Side-chain substitutions in a minibinder against a phage integrase

The target was a phage integrase, or possibly one domain of it, a type of enzyme that inserts viral DNA into a bacterial chromosome. The binding site lay toward the C-terminal end of the sequence, on a surface of helices and connecting loops.

Target sequence: MGEWKAGNPIAGMRALKYKTPEMGFLQASQIPILLNELDNGRNIHVRLIAEICLTTGCRWGEAENLKGEHVHNNKVTFMNTKGNKPRTIPISAELAKRLPKKQGHLFSSSLKAFRKAVERAGFELPKGQMSHVLRHTFASYFMMNGGNILVLQRILGHASIVDTMKYSHFAPEHLEDAVRLNPLAD

The binder was a 65-residue protein of three helices, with this starting sequence: SNEEYDERMTMIFIKLIYFMKRHGESLKEMKAILRKALKSAGLDHLRPKIIRIAKKMYKKWMAQQ

Each variant was made from the best design so far and compared with it. All structures and outcomes described here were computed predictions, and none was tested experimentally.

The first substitution, F19A, fell in the binder's first helix, where the phenylalanine ring lay among target residues M143, I149, M165, S168, A171 and L175. With F19A applied, predicted binding was greatly reduced, and the starting design was kept. The variant could not be placed reliably on the target. A single methyl group was probably too small to fill this largely nonpolar hollow.

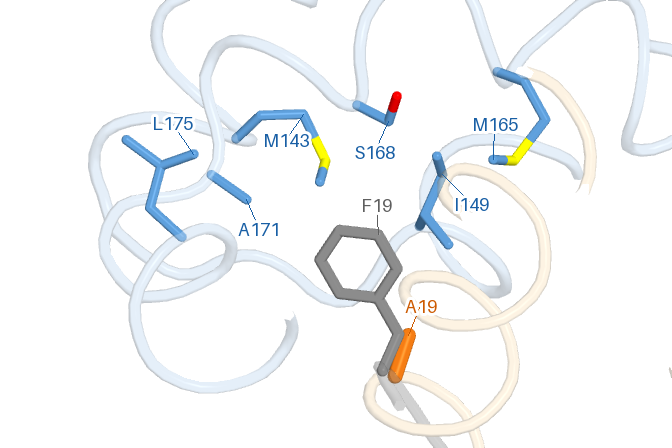
Binder substitution F19A, with the old side chain in gray, the new one in orange, and target residues M143, I149, M165, S168, A171 and L175 in blue. The close-ups each come from a single predicted structure, whose polar contacts are dashed; only those that persist from model to model count as bonds in the text.

One turn earlier in the helix, L16M replaced a leucine that rested against target L150 and I161. Once it was introduced, the design became a far weaker binder in the model, with no dependable bound arrangement. Methionine is also hydrophobic, so the branched shape and lower flexibility of leucine may have mattered here.

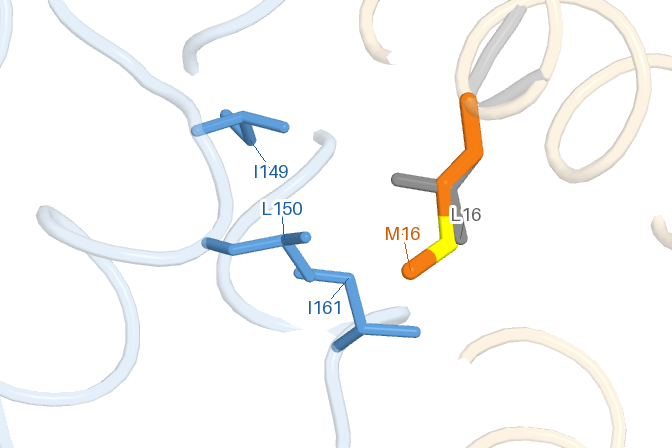
L16M laid onto the earlier design's pose, beside target I149, L150 and I161.

M20R exchanged a first-helix methionine, which touched target L150, for arginine. The computed verdict was a heavy loss. No trustworthy complex emerged, but a plausible cause was the cost of drawing a charged group out of water and setting it against a leucine.

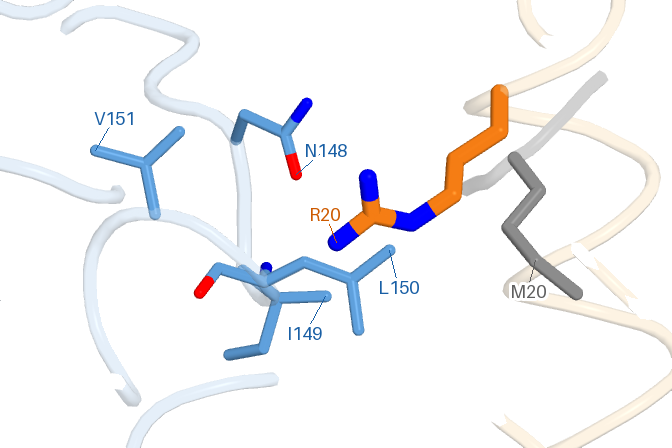
M20R superimposed on the earlier pose, with target N148, I149, L150 and V151.

In the third helix, M57N altered a methionine in contact with target P183. Applied to this binder, it was predicted to be highly detrimental, and the binding geometry became uncertain. Asparagine is shorter and polar, and it may have given up the nonpolar contact with the proline ring or unsettled the binder's own helix.

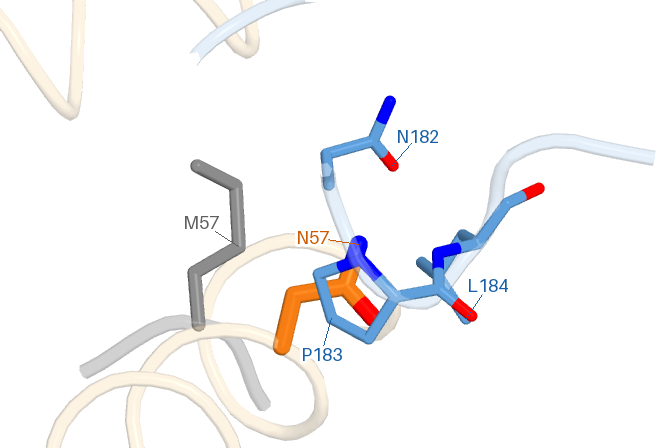
M57N overlaid on the earlier pose, near target N182, P183 and L184.

K60F changed a lysine of the same helix that also leaned on target P183. The K60F form was predicted to grip the target far less tightly. It yielded no reliable contacts to explain the result. Aromatic rings often sit well against proline, but a rigid ring may not have fitted where a flexible, charged chain had been.

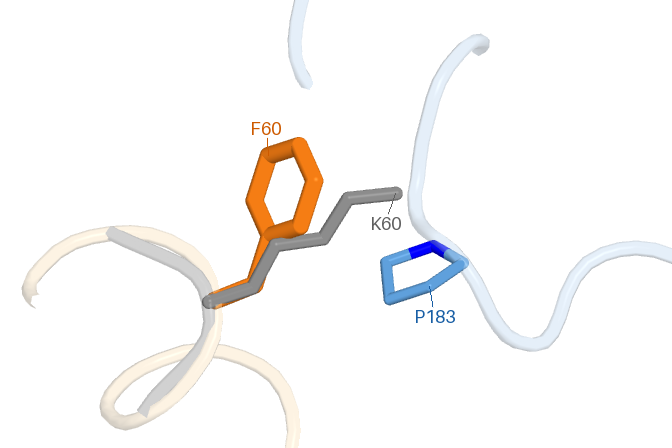
K60F placed on the earlier pose, next to target P183.

Back in the first helix, F13V replaced a phenylalanine that lay against target I161. With F13V, the binder was expected to bind much less avidly, and its position on the target was unresolved. Valine probably lacked the reach of the ring, and its branching close to the backbone is also less suited to a helix.

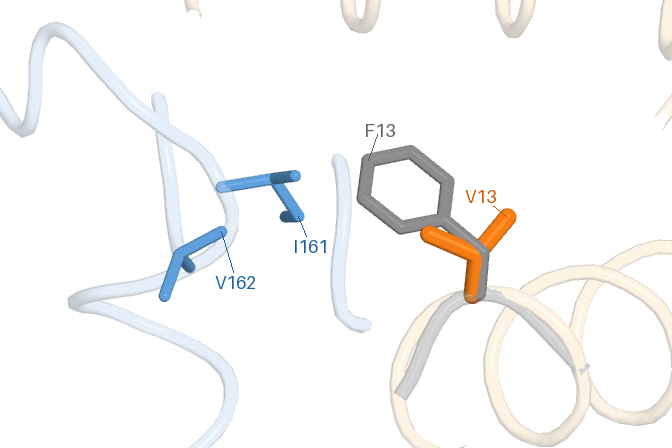
F13V laid onto the earlier pose, with target I161 and V162.

M20K put lysine in place of the binder methionine beside target L150. With this substitution applied, modelled binding was sharply reduced, and no credible complex was obtained. Lysine and arginine thus behaved alike, which suggested that a long side chain could not stand in for methionine here if it ended in a positive charge.

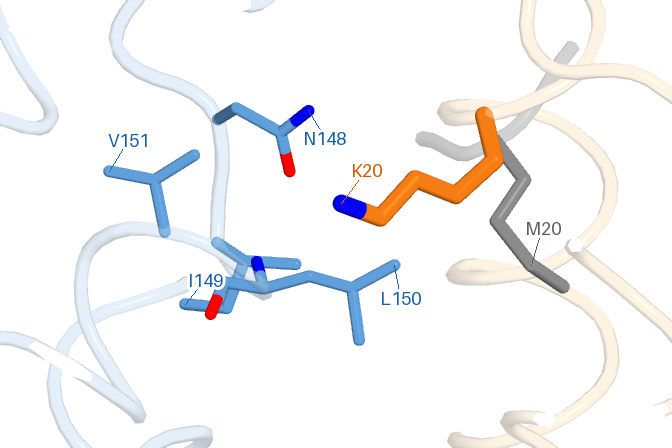
M20K superimposed on the earlier pose, beside target N148, I149, L150 and V151.

K56Y concerned a third-helix lysine that only grazed target L184. Once tyrosine was introduced, the design became a much weaker predicted binder, without a well-defined placement. So slight an original contact did not explain so large an effect. The starting sequence remained the best design so far.

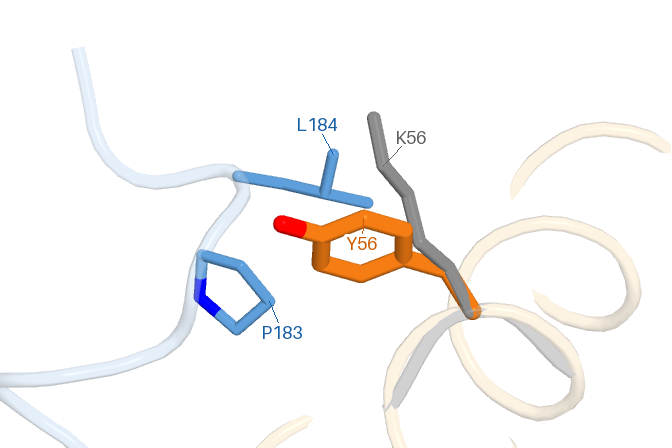
K56Y overlaid on the earlier pose, near target P183 and L184.

F19M returned to the binder phenylalanine in the hollow lined by target M143, I149, M165, S168, A171 and L175. The computed verdict was a gain, and F19M was carried forward. Methionine retained the contacts with I149, M165 and S168. Elsewhere, binder F13 reached target V162, and binder K15 settled against target S168 and hydrogen-bonded to it, while binder L16 and K60 lost their respective contacts with target L150 and P183. Unlike alanine, methionine could still occupy the hollow, and its flexibility probably let the first helix seat better than the ring had allowed.

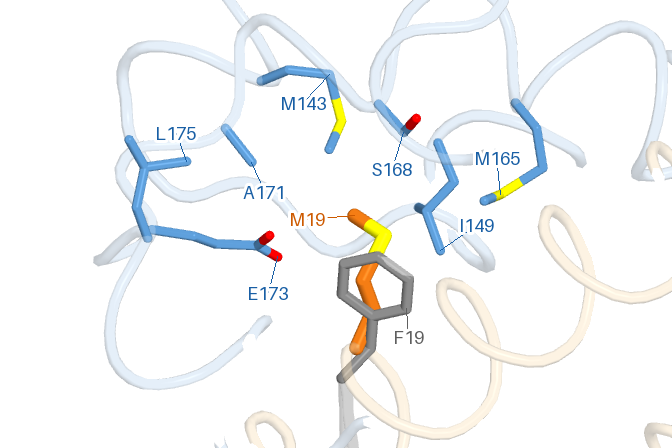
F19M among target M143, I149, M165, S168, A171, E173 and L175.

On the F19M background, A37E replaced a second-helix alanine that made only glancing contact with target I161. Applied to this binder, it was predicted to be strongly detrimental, and it was set aside. With no dependable structure, the cause stayed unclear. A carboxylate near a nonpolar surface needs hydrogen-bond partners, which it may not have reached in this design.

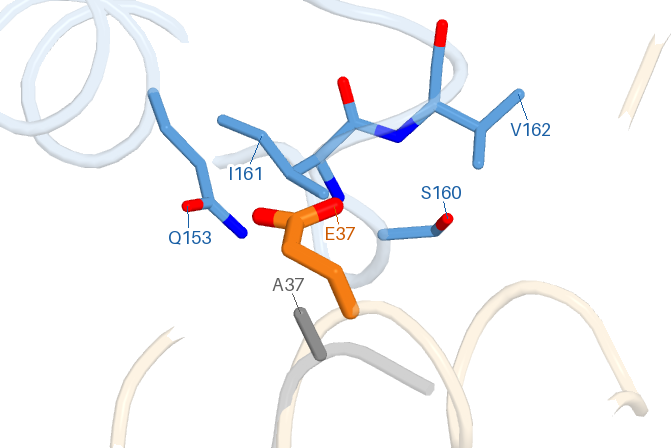
A37E laid onto the earlier pose, with target Q153, S160, I161 and V162.

E25Y lay in the loop after the binder's first helix, where glutamate scarcely met target L150. The E25Y form gripped the target more tightly in the model, making F19M/E25Y the best design so far. The tyrosine rested on L150 and formed a hydrogen bond with target N148. It probably suited this mixed patch because it offered a broad nonpolar face to the leucine as well as a polar group for the asparagine.

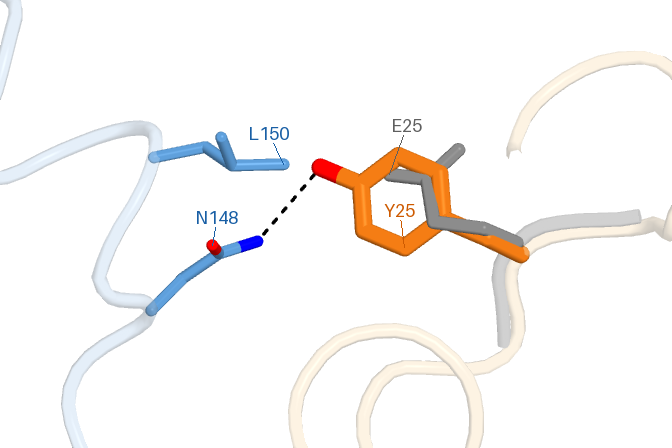
E25Y beside target N148 and L150.

Y18M replaced a first-helix tyrosine that, in this design, touched target D177 and A178. With Y18M, the binder was expected to bind about as before, and the substitution was not retained. The methionine met target L181 instead, as did binder W61, and binder R22 formed a salt bridge with target D177. One set of peripheral contacts had apparently been traded for another of similar value.

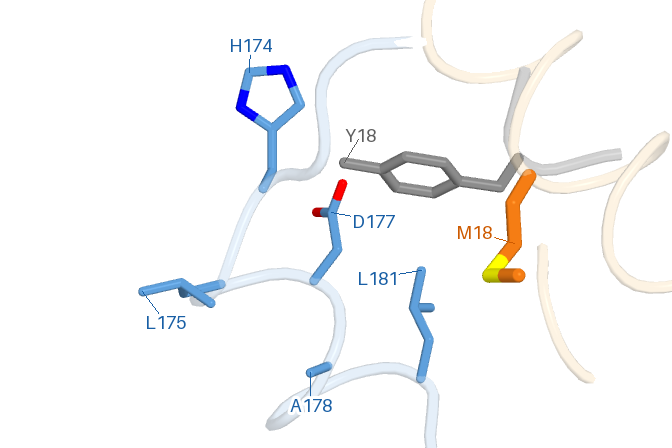
Y18M with target H174, L175, D177, A178 and L181.

A37E was next made in F19M/E25Y, where the alanine again only brushed target I161. With A37E applied, predicted binding was enhanced, and F19M/E25Y/A37E became the best design so far. The glutamate lay against I161 and hydrogen-bonded both to its backbone and to target Q153. Binder H23 also gained hydrogen bonds to the backbone of target G146 and G147. The two A37E variants differed only by E25Y, so the tyrosine may have steadied the binder in a position where the carboxylate could find its partners.

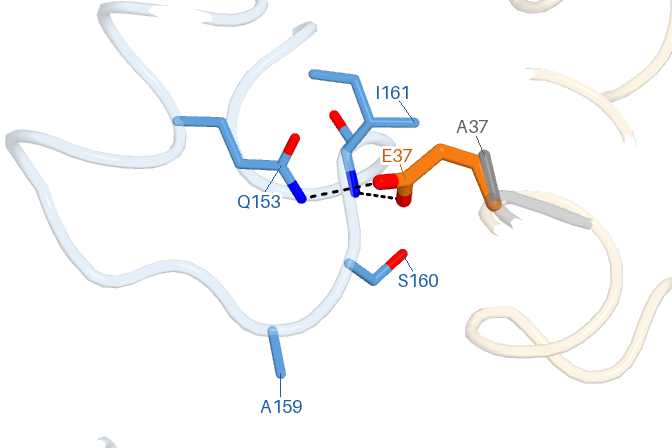
A37E with the old binder laid onto the new pose, near target Q153, A159, S160 and I161.

R22I changed a first-helix arginine in marginal contact with target P172 and E173. Once isoleucine was introduced, the design became a far weaker binder by prediction, so arginine was kept. The variant had no reliable placement, and the original contacts did not account for the loss. Arginine may have supplied a longer-range attraction to this acidic stretch of the target, or simply suited an exposed position better.

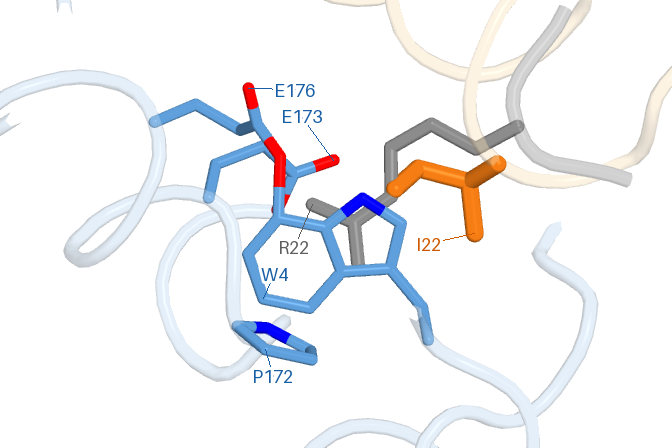
R22I superimposed on the earlier pose, with target W4, P172, E173 and E176.

I12M replaced a first-helix isoleucine that sat against target M165. The computed verdict was neutral, and the best design so far was unchanged. Methionine kept that contact and added target V162, while binder I53 met target L184 and binder K60 formed a salt bridge with target D186. These additions brought no clear benefit, perhaps because they lay at the margins of the interface.

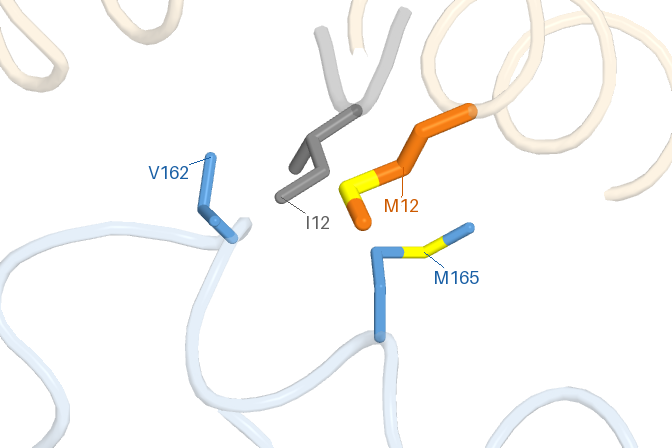
I12M beside target V162 and M165.

I12T exchanged the same isoleucine, still resting on target M165, for threonine. Applied to this binder, it was predicted to be roughly neutral for binding, and it was not carried forward. Threonine preserved the M165 contact, presumably through its methyl group. Since isoleucine, methionine and threonine fared alike, the position appeared to need only a modest nonpolar surface.

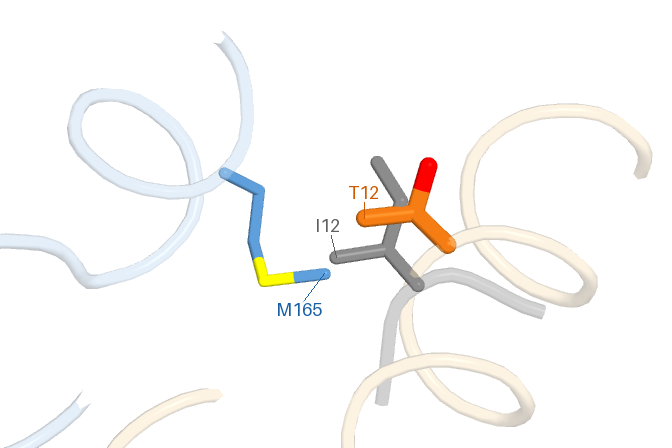
I12T next to target M165.

The best design overall was F19M/E25Y/A37E, which ranked far above the start in predicted binding and had a confidently modelled interface.

Final sequence: SNEEYDERMTMIFIKLIYMMKRHGYSLKEMKAILRKELKSAGLDHLRPKIIRIAKKMYKKWMAQQ

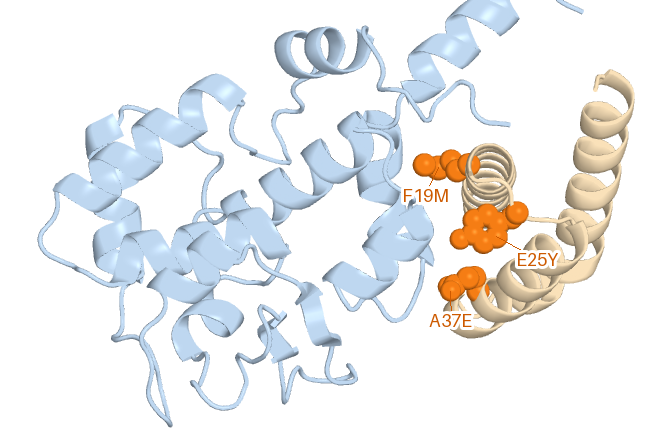
The whole final complex, with the target in pale blue, the binder in pale orange and the side chains changed by F19M/E25Y/A37E as orange spheres.

Taken together, the predictions favored a binder whose first helix laid hydrophobic side chains across target I149, L150, I161, V162 and M165. On the binder, this meant phenylalanine over valine at position 13, leucine over methionine at 16, and methionine over a positive charge at 20, with M9 and second-helix I33 adding further nonpolar contacts. Position 19 was best served by a long, flexible, nonpolar side chain, even though a ring touched more of the target. Around this core, the predictions favored hydrogen bonds from binder K15 to target S168, from H23 to the target's glycine loop, from Y25 to target N148, and from E37 to target Q153 and the I161 backbone. That glutamate helped only with Y25 present.

Binder positions 12 and 18 tolerated the replacements tried, and extra contacts toward the target's C-terminus earned no clear advantage. The predictions argued against shrinking position 19 to alanine, placing lysine or arginine at 20, and exchanging R22 for isoleucine. They also disfavored K56Y, M57N and K60F in the starting design, although the third helix lay outside the final interface, so a residue with little direct contact was not necessarily free to change.